# A nanobody against a DUF86 domain-containing protein

The starting design is a nanobody that rests its CDR2 and CDR3 loops on a mostly helical surface of its target, a DUF86 domain-containing protein from Promicromonospora. Every structure and outcome here is a model's prediction, untested by experiment.

Target: MTGGVAGSTGGDGAADREKVARYLADLARFGEQARRLVSEGHEAYMAQTFDGERSRGFGEHIVLNIATVAERLPEWFKEQHPDIGWPALKGMRNLIAHVYDGVDDELVWRALEKRVPWMVEELLH

Starting design: QVKLEESGGGSVQTGGSLRLTCAASGRTISEFTIGWFRQAPGKEREFVSGIIGWLDYTGYADSVKGRFTISRDNAKNTVDLQMNSLKPEDTAIYYCAAAGAEKLRFKEELFAYWGQGTQVTVSS

The predicted pose of the binder on its target:
Amino acid sequence: MTGGVAGSTGGDGAADREKVARYLADLARFGEQARRLVSEGHEAYMAQTFDGERSRGFGEHIVLNIATVAERLPEWFKEQHPDIGWPALKGMRNLIAHVYDGVDDELVWRALEKRVPWMVEELLH
Amino acid sequence: QVKLEESGGGSVQTGGSLRLTCAASGRTISEFTIGWFRQAPGKEREFVSGIIGWLDYTGYADSVKGRFTISRDNAKNTVDLQMNSLKPEDTAIYYCAAAGAEKLRFKEELFAYWGQGTQVTVSS
């Protein structure tokens, strides 16, 4: 019996699909984090205060986590969702990780506000 | 990959308007970072305006802010540059360029694909 998820013995497909399901659950969690952060408002996010600094730090963390999941997702899954912009997520990770280049806070905000919720909806529903 | 073709250039008097169009073929333009650059005679090529397709985020050189507007039309697979209140110093060859999907900045050296350019001439 070819089974996939229903527990066929030794199938790579079942393990692979289980891995994807776990990563999608992670994406759902990161999406909710982004939604909550964005709900605090652009002004609060950009504020030159300790609270603003924490918000921006958390925003970068969310994007980095999403980019990590995207790197871990199998190619067959990503090929089914070409409109997501997988290379651009890698670009965001690299941009954020560059200590000496600085992070464009407006770019991170734009990703959290618009792109992340869209991606989560597209991939999970 | 992507092939770019500019159109809409021409001659106009100071204060006039022109609309440049960059048409892409081969790939979907919305995944690229698109930049408009220009080169006047005897000067280095300079950034004018750009859009990061993945984020739909726009940028402008200080010299054109408030006068130029960049926009994208996914259905036509084009990026347009609406140029208003044109000045003689806007006279140049305008180039459309595309950077790979992972390039999220408007630095000229990141742009791998270039159109042939279109001439814009603004007379006094």
């Amino acid at each position: 019996m070819t089974g996939g998820v229903a527990g066929s013995t030794g199938g790579d497909g079942a393990a692979d699909r289980e891995k994807v399901a776990r990563y999608l659950a992670d994406l759902a969690r990161f999406g909710e984090q982004a939604r909550r952060l964005v709900s605090e408002g652009h002004e609060a996010y950009m504020a030159q205060t300790f609270d603003g600094e924490r918000s921006r730090g958390f925003g970068e963390h969310i994007v980095l986590n999403i980019a990590t999941v995207a790197e871990r997702l199998p190619e067959w899954f990503k090929e089914q969702h070409p409109d997501i912009g997988w290379p651009a997520l890698k670009g965001m990770r690299n941009l954020i990780a560059h200590v000496y280049d600085g992070v464009d806070d407006e770019l991170v905000w734009r990703a959290l506000e618009k792109r992340v919720p869209w991606m989560v909806e597209e991939l999970l529903h | 990959q992507v092939k770019l073709e500019e159109s809409g250039g021409g001659s106009v008097q100071t204060g006039g308007s022109l609309r440049l169009t960059c048409a892409a073929s081969g790939r979907t333009i919305s995944e690229f970072t698109i930049g408009w650059f220009r080169q006047a005679p005897g000067k280095e090529r300079e950034f004018v305006s750009g859009i990061i397709g993945w984020l739909d985020y726009t940028g402008y050189a200080d010299s054109v802010k408030g006068r130029f507007t960049i926009s994208r039309d996914n259905a036509k697979n084009t990026v347009d540059l609406q140029m208003n209140s044109l000045k003689p110093e806007d006279t140049a060859i305008y180039y459309c360029a595309a950077a790979g999907a992972e390039k999220l900045r408007f630095k000229e050296e990141l742009f791998a694909y270039w159109g042939q350019g279109t001439q814009v001439t603004v007379s006094s």

Numbering runs sequentially along each chain, not by an antibody scheme. In CDR2, Trp54 lies against the target's Ala88, Leu89, Met92 and Arg115, while its neighbours meet the target's helix around Leu107 and Arg110. CDR3 stretches from the target's Pro87 to its Asp101. Each mutant is made from the running best and compared with it.

## CDR3 beside the target's Leu95

The binder's Arg105 leans on the target's Leu95 and forms a salt bridge with Asp101. Is R105F predicted to strengthen or weaken binding?

Result: Predicted to weaken it greatly. The model finds no convincing placement for the nanobody. Phenylalanine cannot form the salt bridge, but that alone need not explain so large a drop.

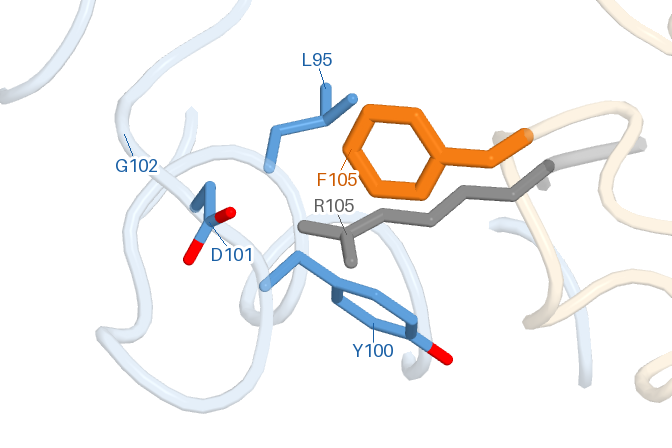
R105F near the target's Leu95 and Asp101, with the old side chain gray, the new one orange and target residues blue. Only one of the repeated predictions is pictured each time, with dashes for its possible hydrogen bonds; the description keeps to bonds found in a majority of the models.

R105I puts a branched hydrocarbon in place of that same arginine. What is it likely to do to binding?

Result: Likely very little, and Arg105 stays. Isoleucine only grazes the target's Leu95, while the binder's Trp54 gains a hydrogen bond to the target's Gly85 backbone. The salt bridge appears dispensable.

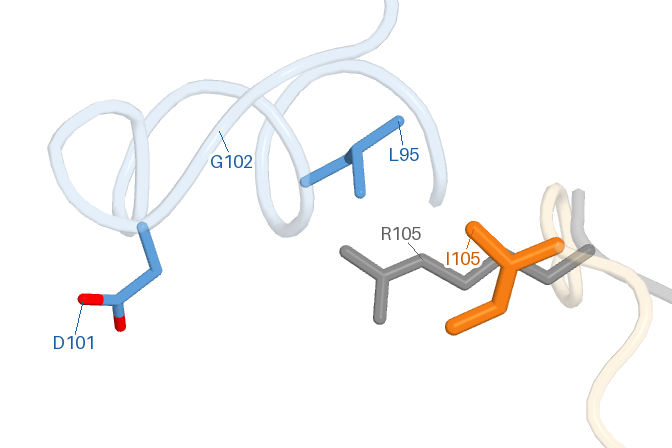
R105I with the target's Leu95, Asp101 and Gly102.

## The flanks of the site

The binder's Tyr57 rests on the target's Glu106 and Leu107. Is predicted binding better after Y57F, or not?

Result: Better, yes, and this mutant becomes the running best. The ring keeps both partners and also reaches the target's Arg110. The hydroxyl had no hydrogen bond to the target, so removing it may let the ring settle more comfortably.

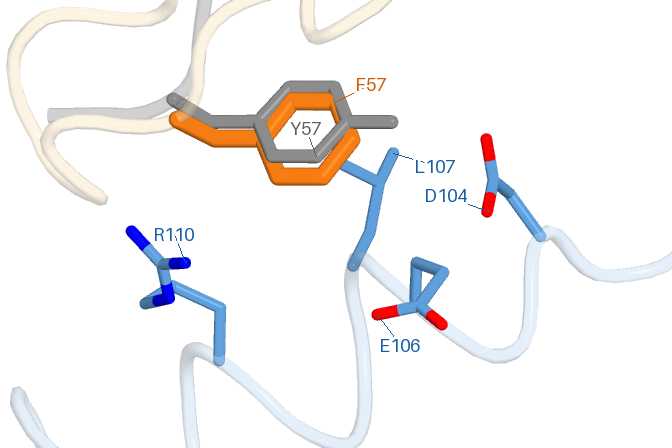
Y57F with the target's Glu106, Leu107 and Arg110.

In CDR3, Ala101 just brushes the target's Pro87 and Ala88. If A101Q were made, would predicted binding suffer?

Result: No, it would improve, and Gln101 joins Phe57 in the running best. Glutamine packs against the target's Gly85 and Ala88, probably spanning a gap that alanine is too short to fill.

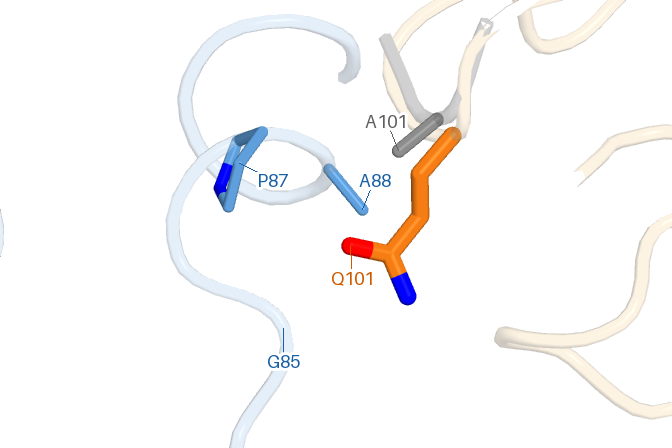
A101Q with the target's Gly85, Pro87 and Ala88.

## CDR2 along the target's Leu107 helix

The binder's Leu55 nestles among the target's Leu107, Arg110 and Ala111. Does L55D weaken the modelled interaction?

Result: Yes, severely, leaving no reliable bound arrangement. Although an arginine is nearby, this spot seems to call for hydrocarbon, and burying a carboxylate there would mean a costly loss of water.

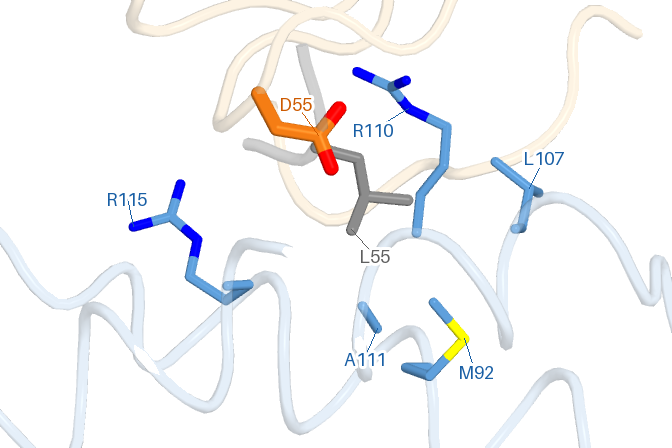
L55D with the target's Leu107, Arg110, Ala111 and Arg115.

In the running best, Phe57 covers the target's Glu106 and Leu107. Is F57P expected to strengthen or weaken binding?

Result: Expected to weaken it sharply, and the model cannot place the binder with confidence. Proline removes the broad aromatic face and restricts the backbone, either of which could unseat CDR2.

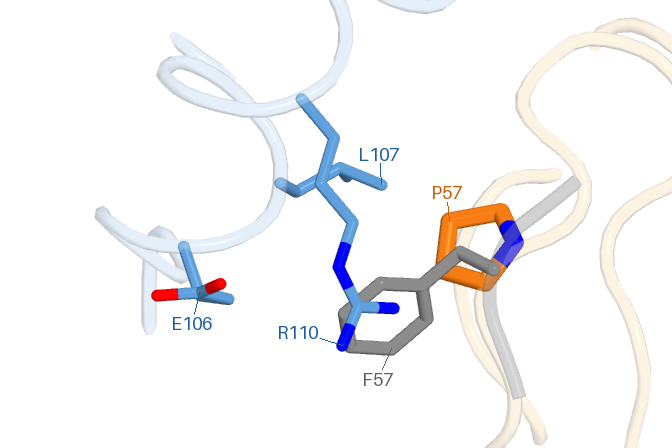
F57P with the target's Glu106, Leu107 and Arg110.

## CDR3 from the target's Gly91 to Gly102

The binder's Leu104 sits against the target's Gly91 and Met92. What is L104F likely to do to binding?

Result: Likely diminish it. The ring keeps those partners and adds Ala88 and Leu95, but the binder's Arg105 loses its own contact with Leu95. The bulkier side chain may crowd its neighbour, so touching more residues need not mean a better fit.

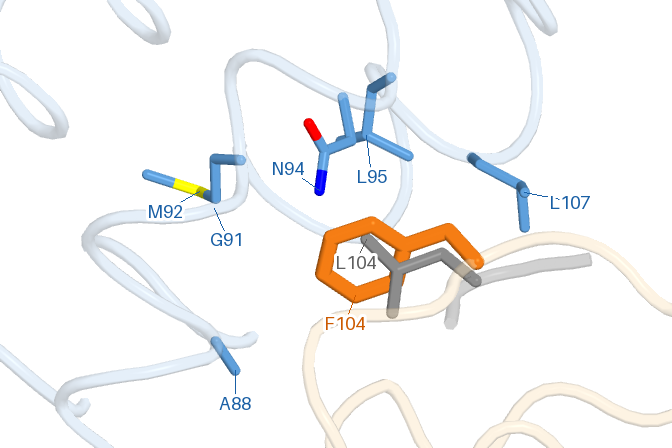
L104F with the target's Ala88, Gly91, Met92 and Leu95.

Arg105 of the binder now lies on the target's Leu95 and hydrogen bonds to the Gly102 backbone. Is predicted binding better after R105Y, or not?

Result: No, it is worse. Tyrosine keeps the Leu95 contact but loses the hydrogen bond. That may contribute, although isoleucine was tolerated earlier without such a bond.

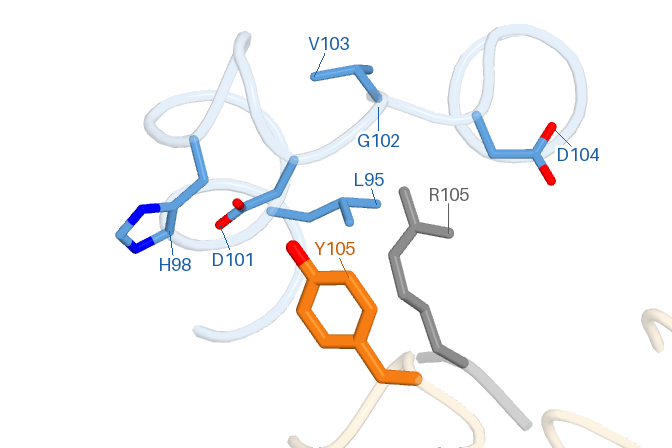
R105Y with the target's Leu95, Asp101 and Gly102.

Back over the target's Gly91 and Met92, L104I swaps the binder's leucine for its isomer. Would modelled binding suffer?

Result: Yes, badly, with no dependable docking. Isoleucine is about as large and as greasy as leucine but branches nearer the backbone. Taken with phenylalanine, this suggests that shape matters here as well as hydrophobicity.

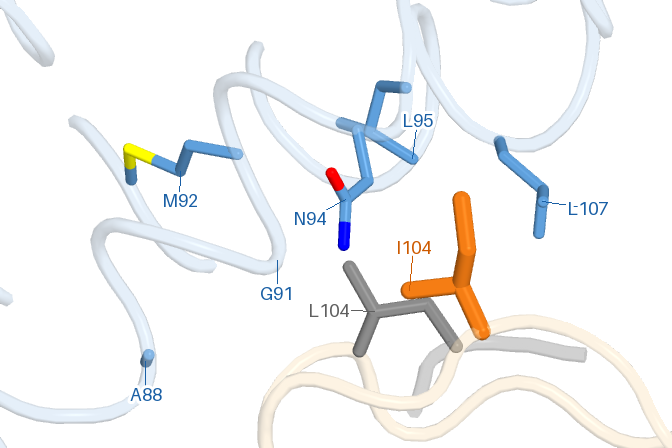
L104I with the target's Gly91, Met92 and Leu95.

## The target's Leu107 and Leu95 patches

L55R brings a positive charge to where the binder's leucine meets the target's Leu107, Arg110 and Ala111. Does it weaken the predicted interaction?

Result: Yes, drastically, and the model settles on no clear complex. The target's Arg110 and Arg115 could repel it, but since aspartate also fares poorly, the likelier shared problem is charge in a nonpolar spot.

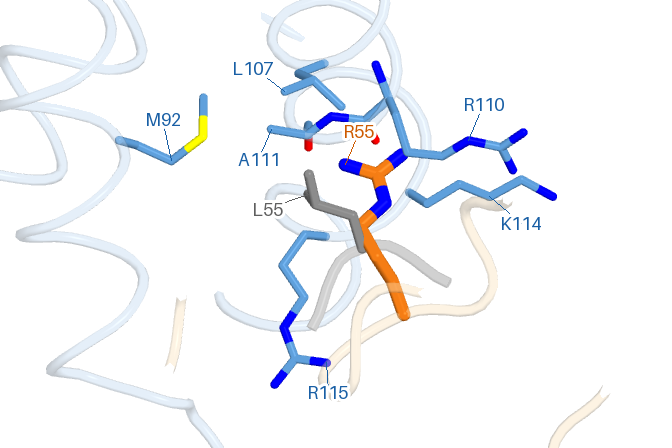
L55R laid onto the earlier design's pose, with the target's Leu107, Arg110 and Arg115.

R105T shortens the binder side chain that reaches the target's Leu95 and Gly102. Is it predicted to strengthen or weaken binding?

Result: Predicted to weaken it. Threonine makes no lasting contact with the target, probably for lack of reach. The binder's Leu104 picks up Leu95, apparently without making up the difference.

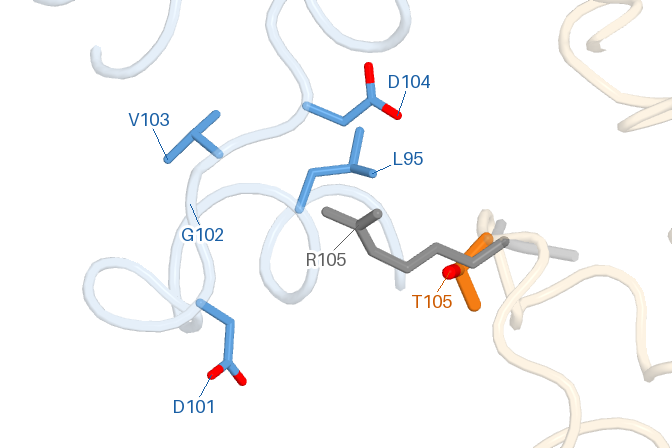
R105T with the target's Leu95, Asp101 and Gly102.

L55F offers the target's Leu107, Arg110 and Ala111 a ring in place of the binder's leucine. What is it likely to do to binding?

Result: Likely reduce it. Phe55 packs on the target's Met92, Leu107, Ala111 and Arg115 and hydrogen bonds to Arg110 through its backbone. The binder's Trp54 gains Ile84 and its Gln101 gains Pro87, but Trp54 loses Met92. The ring is better tolerated than either charge, yet seems to displace the tryptophan.

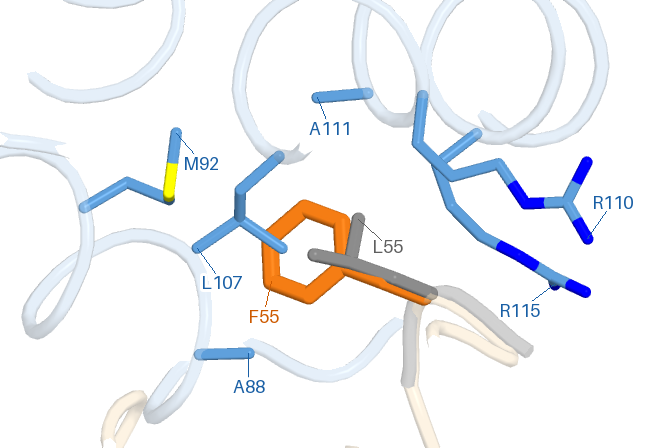
L55F with the target's Met92, Leu107, Ala111 and Arg115.

The binder's Ile52 touches only the target's Leu107. Is predicted binding better after I52T, or not?

Result: No, it is far worse, and no trustworthy pose emerges. Threonine keeps the branching but is smaller and polar. It may leave Leu107 poorly covered or weaken the support beneath CDR2.

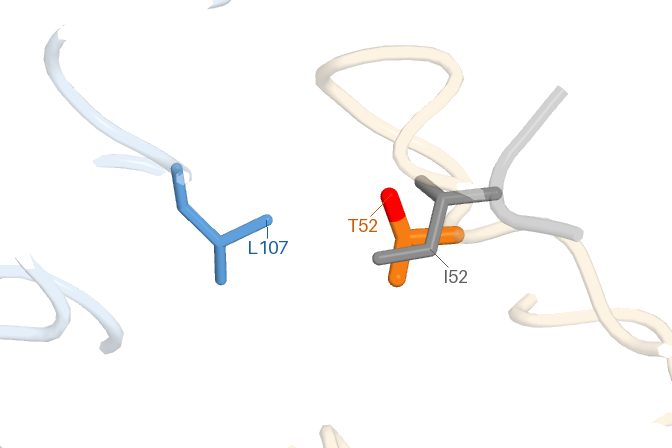
I52T with the target's Leu107.

R105W sets a large indole where the binder's arginine meets the target's Leu95 and Gly102. Would predicted binding suffer?

Result: No, it would hold roughly steady, and Arg105 is kept. Tryptophan packs on the target's Leu95 and Tyr100, perhaps offsetting the lost hydrogen bond. The contacts do not fully explain why tryptophan and isoleucine are tolerated while phenylalanine and tyrosine are not.

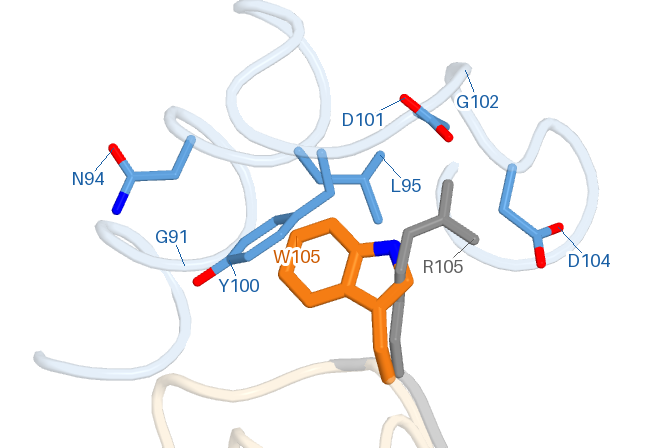
R105W with the target's Leu95, Tyr100 and Gly102.

## The rim of the interface

Thr58, in the binder's CDR2, has no consistent contact with the target. Does T58P weaken the modelled interaction?

Result: No, it is predicted to tighten, making this the running best. Proline makes no steady contact either, but the binder's Leu55 now also packs on the target's Arg115. The benefit is presumably indirect, perhaps from stiffening the loop in a useful shape.

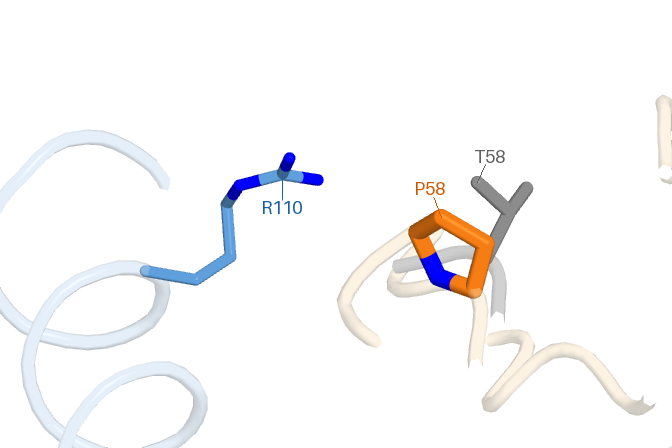
T58P with the target's Arg110.

The binder's Gln101 rests on the target's Ala88. Is Q101S predicted to strengthen or weaken binding?

Result: Predicted to weaken it, so glutamine stays. Serine has no persistent target contact. The binder's Glu102 takes up Ala88, while its Ile52 slips off the target's Leu107. Like alanine, serine is probably too short.

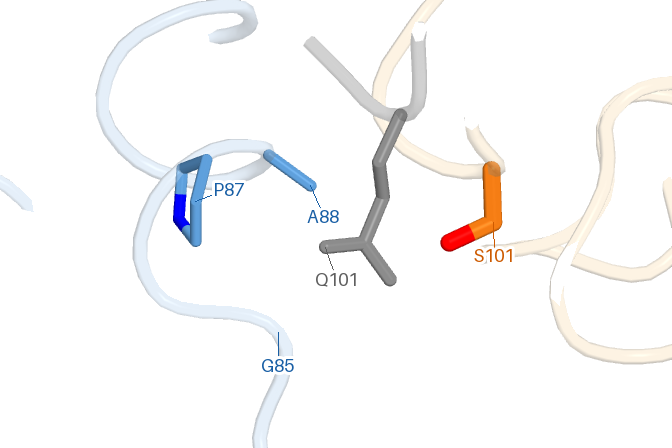
Q101S with the target's Gly85, Pro87 and Ala88.

## What this target wants

The best design overall carries Y57F, T58P and A101Q. It is predicted to bind far better than the starting design, with a confidently modelled interface.

Final design: QVKLEESGGGSVQTGGSLRLTCAASGRTISEFTIGWFRQAPGKEREFVSGIIGWLDFPGYADSVKGRFTISRDNAKNTVDLQMNSLKPEDTAIYYCAAAGQEKLRFKEELFAYWGQGTQVTVSS

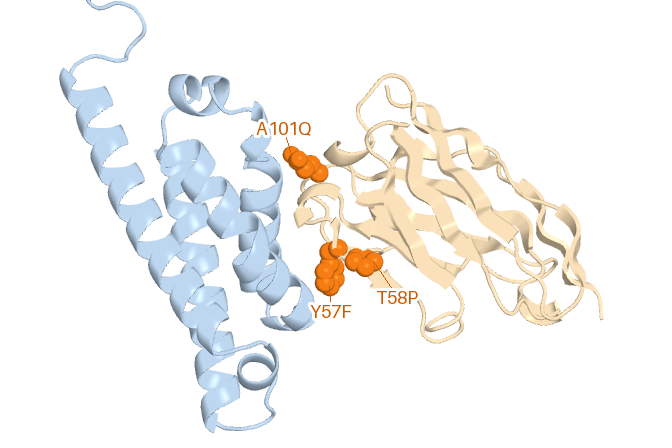
The final complex, with the target pale blue, the binder pale orange and the side chains that differ from the start as orange spheres.

The predictions favor a closely fitted nonpolar core: binder Ile52, Leu55 and Phe57 around the target's Leu107, and binder Leu104 over its Gly91 and Met92. The binder's Trp54, never mutated, packs beside them and hydrogen bonds to the target's Ile84 and Arg115, while the backbone of Leu55 and Asp56 holds the target's Arg110.

At the binder's edges, they favor proline at 58 and a side chain with glutamine's reach at 101. Arginine at 105 meets the target's Leu95, Asp101 and Gly102, though isoleucine or tryptophan does about as well.

In the binder, the predictions argue against charge at 55, extra bulk at 55 or 104, isoleucine at 104, threonine at 52, proline at 57, short side chains at 101, and phenylalanine, tyrosine or threonine at 105.